Mutating a Nanobody Against an Alpha/Beta Fold Hydrolase

The nanobody covers a surface built mostly from loops, with a few helical residues, on an alpha/beta fold hydrolase from Pseudomonadota. The site mixes aromatic and aliphatic side chains with polar and charged ones.

Target sequence: MRSSLALLVLSGALAACTPATGPGSPAPAPGLYTQSFGNTPAKQVRTLIVVLHGDAPFAKPDYHYAFARAASDAVPQSIAVALLRPGYEDPQGHRSPGERGQTTGDNYTADRIATVAETIRHLQHRYGQARTVLVGHSGGAAIAADLASTYPGLVDGVVLVSCPCALPEWRKHMKTVSPTPLWDAPVTSLDPVKLVGGMLPSLRAAVLVGADDKTTPLRFSRLYAEALSLRGIATDFRIIPGKDHELLGDPEVISALQRLAAALPGKS

Starting nanobody: QLQLVESGGGLVQAGGSMRLSCAASGSISGVTMGWHRQAPGKQRELVAAINRDDTYYDDSVKGRFTISRDNTKNTVYLQMNSLKVEDTAVYYCARLTRDFHVAEYWGQGTQVTVSS

The predicted pose of the binder on its target:
Amino acid sequence: MRSSLALLVLSGALAACTPATGPGSPAPAPGLYTQSFGNTPAKQVRTLIVVLHGDAPFAKPDYHYAFARAASDAVPQSIAVALLRPGYEDPQGHRSPGERGQTTGDNYTADRIATVAETIRHLQHRYGQARTVLVGHSGGAAIAADLASTYPGLVDGVVLVSCPCALPEWRKHMKTVSPTPLWDAPVTSLDPVKLVGGMLPSLRAAVLVGADDKTTPLRFSRLYAEALSLRGIATDFRIIPGKDHELLGDPEVISALQRLAAALPGKS
Amino acid sequence: QLQLVESGGGLVQAGGSMRLSCAASGSISGVTMGWHRQAPGKQRELVAAINRDDTYYDDSVKGRFTISRDNTKNTVYLQMNSLKVEDTAVYYCARLTRDFHVAEYWGQGTQVTVSS
């Protein structure tokens, strides 16, 4: 038996994964790797939770999979989908297309954010009447905030955990706590605080930070939460005592997500 | 608060080996842990880091040092082989951030002295 031809011939299970092949066929979704969690049937999903991991230059990320599982268990009638950001690989060898970058705050760019937005649109076709909440940790929080500003109305809520939401000021801070010449290179990443004016007033936000976070100190989250409030955006701001940068797994984050999801109006 | 206690330091001849241990007061599963060192008159520098099976090593120690962990004992190890006089330092265990290896908690340190 010819191994490659036999795989192509026996593609009945692969029909769901068949690439677009004809003139006039829409292009496939951008191909970001996702893992979905939750048992809610698609027609009954009221909350679609999308989860973005932080920068991970030294380790392959998968901690956001555990969060997505916990979120799907904690939020009624939900499906939680963890996205692997452009150019990243996970410990099981799954890979999202695109370029990771240097992870110096250089990878919250318009093209990467557009790819996340298109992935969210693809998911929304499957869960058409659900409200969408975008959860991001660290660099994933910056992307989530930028996305909510540049794609107004695409998501109904954001949960921003350990956010470097004042990008140039955060990059200056990083020169002191993780010094490398790479922080000196100019970047084209979008700055959440600069773009806060693009958010719809109907957006709901949760902003969480550990009181002892030395990577994204609480001043950046406080500044951003204040900017959101001044824009009239319903903002749940929490400083978590005794906690550090690795906050995504803290029970307060699940609690904030539950409160935010419960506050979203149902769709008709 | 997470507490970190290093052990295993001491005096060793150049070319010898030594294993450092770091006991954590809480779970290290899924957490980035690392070893820094500070030689006399120098700044503290990251030597090695581990998260799950992903490891980082400073170029000065690659091939000679191995970081490992035992999650059931909440313990991180640094196996140091082919030691050089230049490896003389106080070695510190640290809990690091995954993204940028920012040290958020430190141990008290253990002295390693490499004699010629």

All structures and outcomes here are computed predictions, unverified by experiment. Residues are numbered sequentially along each chain, without an antibody numbering scheme. Each variant mutates the current lead, initially the starting nanobody, and is compared with it.

1. If D99→H is introduced in CDR3, the predicted verdict is weaker binding. The aspartate lies against target D55 and hydrogen-bonds to target S138 and H245. The model cannot place the variant reliably, but a bulkier ring may be unable to reproduce those bonds.

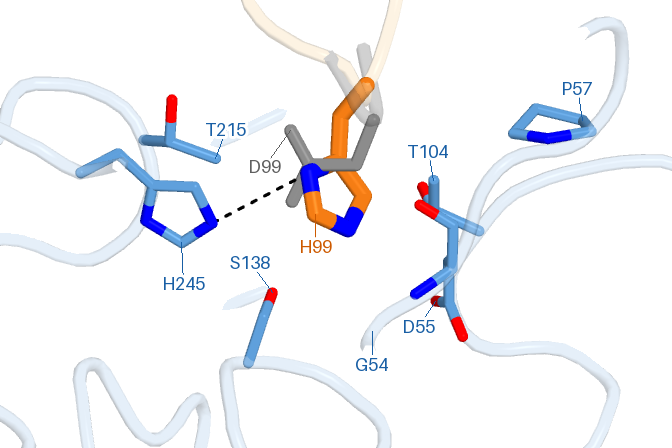
D99→H, with the old side chain gray, the new one orange and target residues, including D55, S138 and H245, blue. In every panel, a dashed line is a polar contact in that particular model; the text follows the consensus of the predictions, so the two can differ.

2. According to the model, D99→P appears to compromise binding severely. No dependable structure results. Proline lacks the carboxylate that bonds to target S138 and H245, and its ring may also distort the loop.

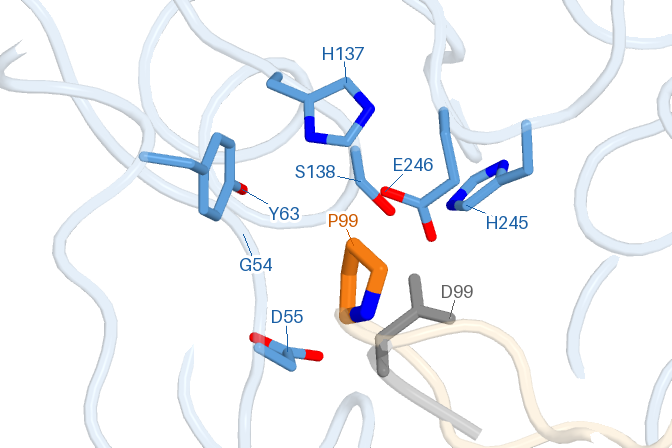
D99→P near target D55, S138, H245 and E246.

3. For the D54→S variant, the predicted strength of binding shrinks. This CDR2 aspartate rests on target A59 and hydrogen-bonds to the backbone of target K60. Serine may be too short to do the same, although its placement is uncertain.

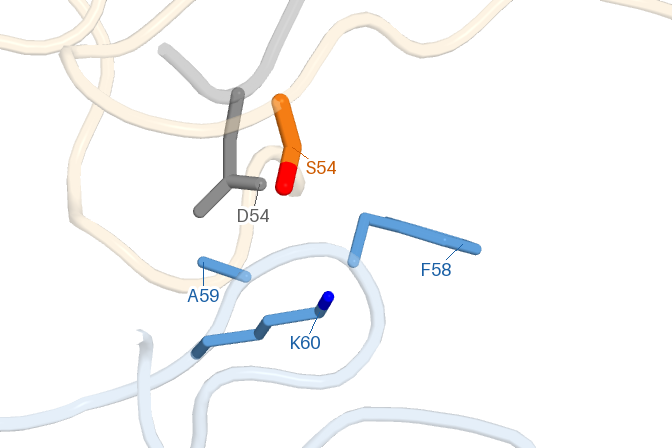
D54→S beside target F58, A59 and K60.

4. With T97→H installed, the nanobody is expected to prove a far inferior binder. The compact CDR3 threonine sits against target H245. An imidazole could crowd that spot, but there is no trustworthy model of the new contacts.

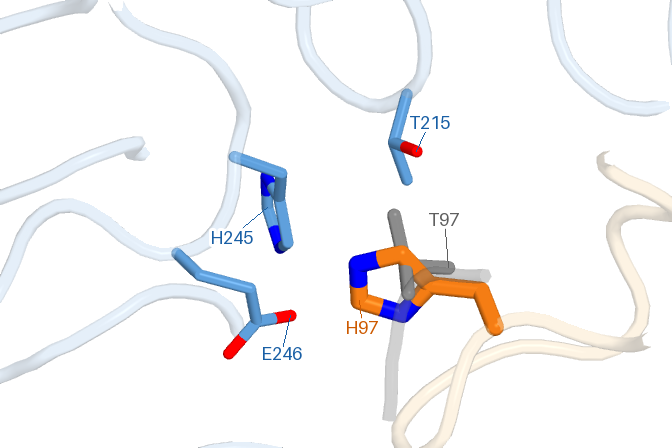
T97→H with target T215, H245 and E246.

5. Combining N51→I and D54→W in CDR2 greatly weakens modelled binding. Both original residues touch target A59, and the aspartate also bonds to the target K60 backbone. The new arrangement is unresolved, and this variant alone cannot apportion the loss between the two hydrophobic replacements.

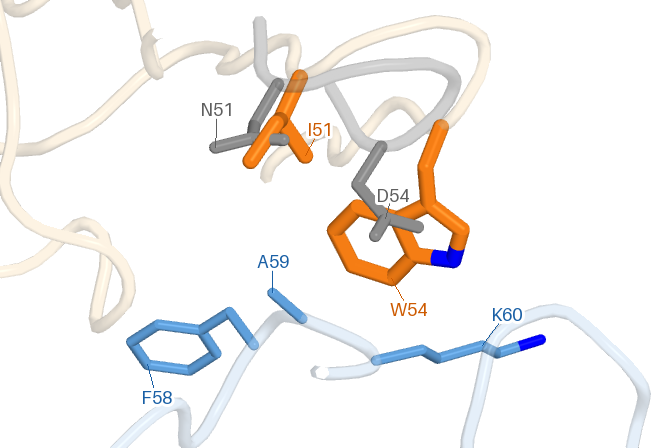
N51→I and D54→W beside target F58, A59 and K60.

6. Against the target, the D99→Q variant is predicted to perform worse than the current lead. Glutamine removes a negative charge close to target E246, which might seem helpful. Its position is uncertain, but the result suggests that aspartate's fit to target S138 and H245 outweighs any repulsion.

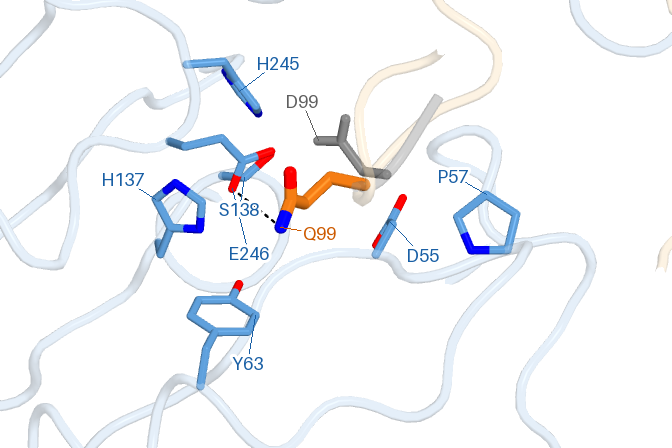
D99→Q among target D55, S138, H245 and E246.

7. If D54→W is introduced alone, the model predicts impaired binding. It offers no reliable geometry, but tryptophan, like serine, may forfeit the hydrogen bond to target K60. The loss is smaller than in variant 5, implying that N51→I adds harm there.

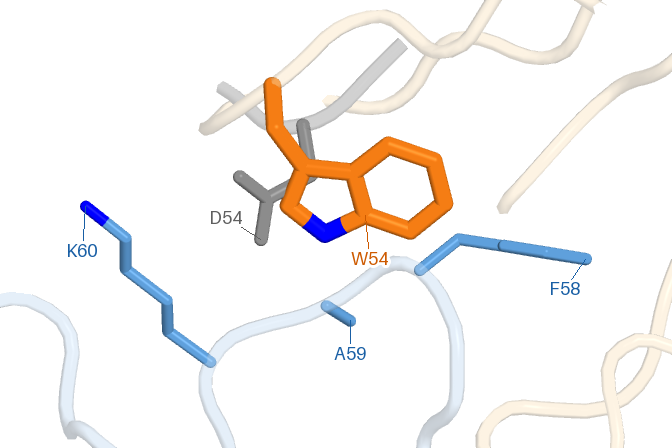
D54→W next to target F58, A59 and K60.

8. By computation, R98→V together with V102→M appears to compromise binding greatly. In the lead's CDR3, R98 contacts target Y63 and forms a salt bridge with target E246, while binder V102 nestles against target V177, K214 and T215. Neither replacement is placed with confidence, and either or both could be responsible.

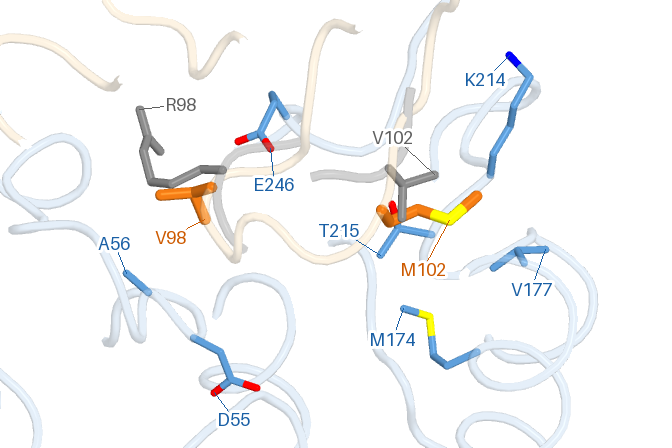
R98→V and V102→M with target V177, K214, T215 and E246.

9. For the Y56→I variant, the computed strength of binding grows. Isoleucine keeps this CDR2 position against target F58, and binder T32 and D54 now touch that ring too, although binder R98 loses its salt bridge to target E246. Fuller packing around the phenylalanine may explain the gain. This variant becomes the current lead.

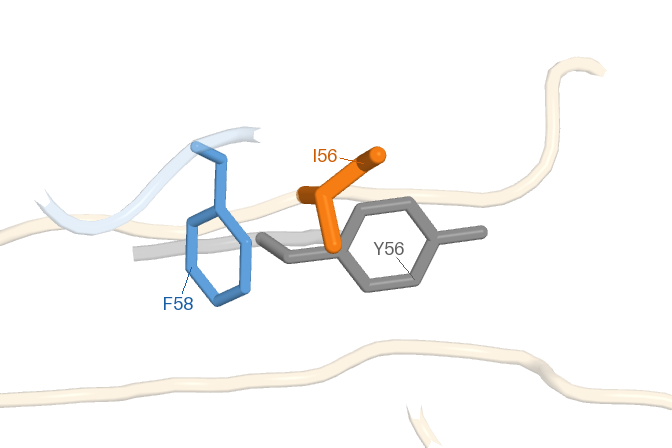
Y56→I beside target F58.

10. With R98→L installed, the nanobody is predicted to be a much poorer binder. In this lead the arginine meets target Y63 and bonds through its backbone to target E246. The salt bridge is already absent and the variant has no dependable structure, so the contacts leave the drop unexplained.

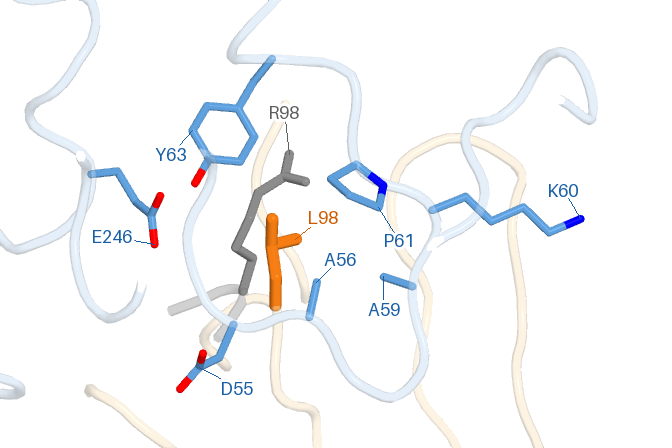
R98→L near target D55, Y63 and E246.

11. Placing V31→R in CDR1 sharply weakens predicted binding. Valine makes no lasting target contact, whereas arginine forms a salt bridge with target D244 and touches target E246. However, binder T32 and D54 lose their contacts with target F58, and binder N51 leaves target A59. The new charge pair seems not to repay the lost packing.

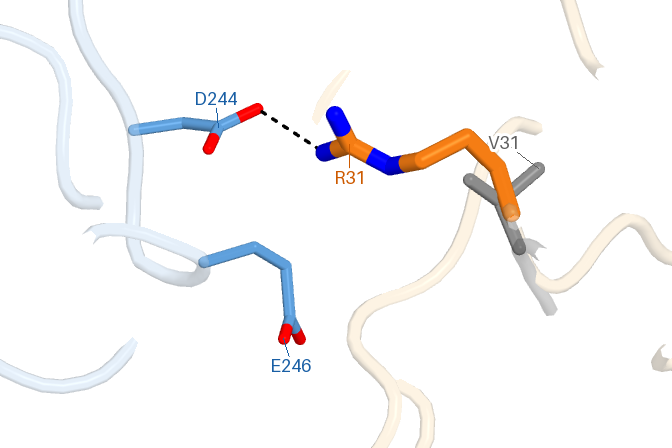
V31→R with target D244 and E246.

12. The N51→Y variant performs far worse in the model than the current lead. Tyrosine touches target F58 and A59, as asparagine does, and binder R98 regains its salt bridge to target E246. Yet binder T32 parts from target F58 and binder D54 from target A59, suggesting that the large ring displaces its neighbours.

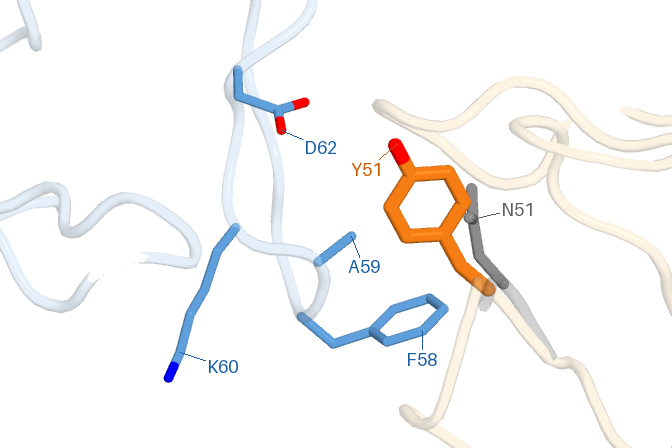
N51→Y among target F58, A59, K60 and D62.

13. If H101→L is introduced in CDR3, the predicted verdict is improved binding. Both side chains lie against target F58, but nonpolar leucine plausibly suits the phenyl ring better. The gain comes even though binder E104 loses a hydrogen bond to the backbone of target H245. The current lead now carries Y56→I and H101→L.

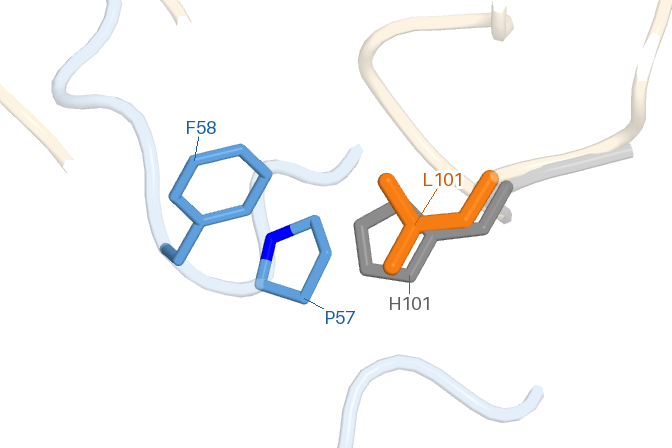
H101→L beside target P57 and F58.

14. According to the model, L101→V appears to compromise binding severely. Valine is also nonpolar, but it is shorter and branches closer to the backbone. It may fail to reach target F58 as leucine does, though the complex is too uncertain to confirm this.

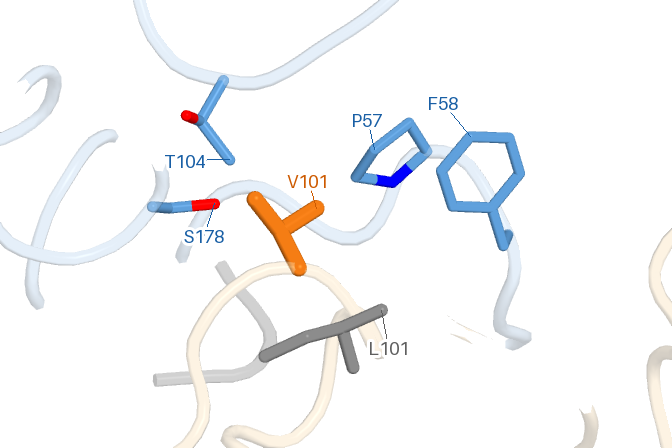
L101→V with target P57, F58, T104 and S178.

15. For the variant pairing I56→Y with R98→L, the predicted strength of binding grows. The restored tyrosine rests on target F58. Leucine keeps the contact with target Y63 and the backbone hydrogen bond to target E246, giving up the salt bridge that arginine makes in this lead. Binder D99 gains packing against target H245, and binder L101 against target P57. The contrast with variant 10 suggests that the effect of R98→L depends on binder positions 56, 101 or both, and neither mutation earns sole credit. Both are kept.

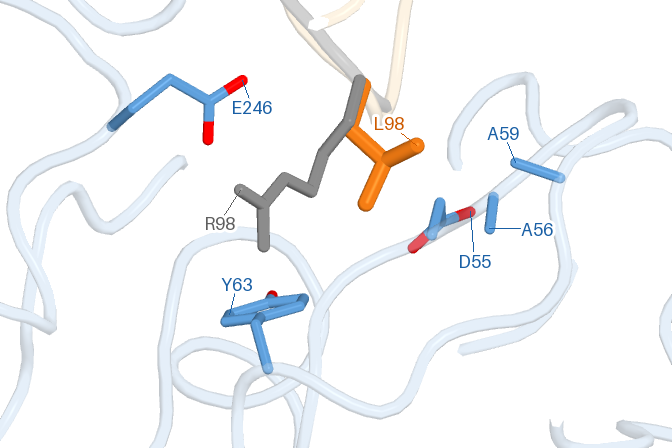
R98→L among target D55, A56, A59, Y63 and E246.

Variant 15 is the best design overall and is predicted to bind far better than the starting nanobody. With tyrosine back at position 56, it differs from the start only by R98→L and H101→L.

Final nanobody: QLQLVESGGGLVQAGGSMRLSCAASGSISGVTMGWHRQAPGKQRELVAAINRDDTYYDDSVKGRFTISRDNTKNTVYLQMNSLKVEDTAVYYCARLTLDFLVAEYWGQGTQVTVSS

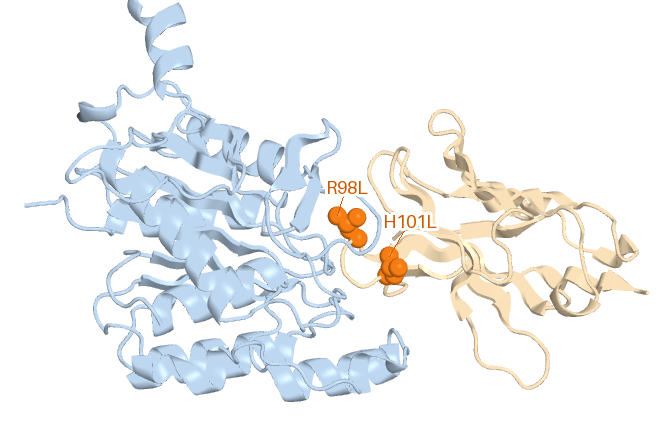
The final complex, with the target pale blue, the binder pale orange and the side chains changed by R98→L and H101→L as orange spheres.

The predictions favor a binder that surrounds target F58, here with T32, A49, N51, D54, Y56 and L101. Binder position 101 prefers leucine to histidine or valine, while position 56 accepts isoleucine or tyrosine according to context. Leucine at binder position 98 meets target Y63, but is favored only in the design that also has Y56 and L101. Compact polar residues suit the other tested contacts: binder D99 and T97 at target H245, and binder N51 and D54 at target A59.

Binder F100 lies against target W170, M174 and W183, binder V102 against target V177, and binder R52 and R95 pair with target D62 and D244, respectively. These contacts suggest keeping an aromatic ring, a small hydrophobic residue and two positive charges, although none is tested alone. The predictions disfavor replacing the binder's aspartates at 54 and 99, adding bulk at 51 or 97, and gaining a salt bridge at the expense of packing around target F58.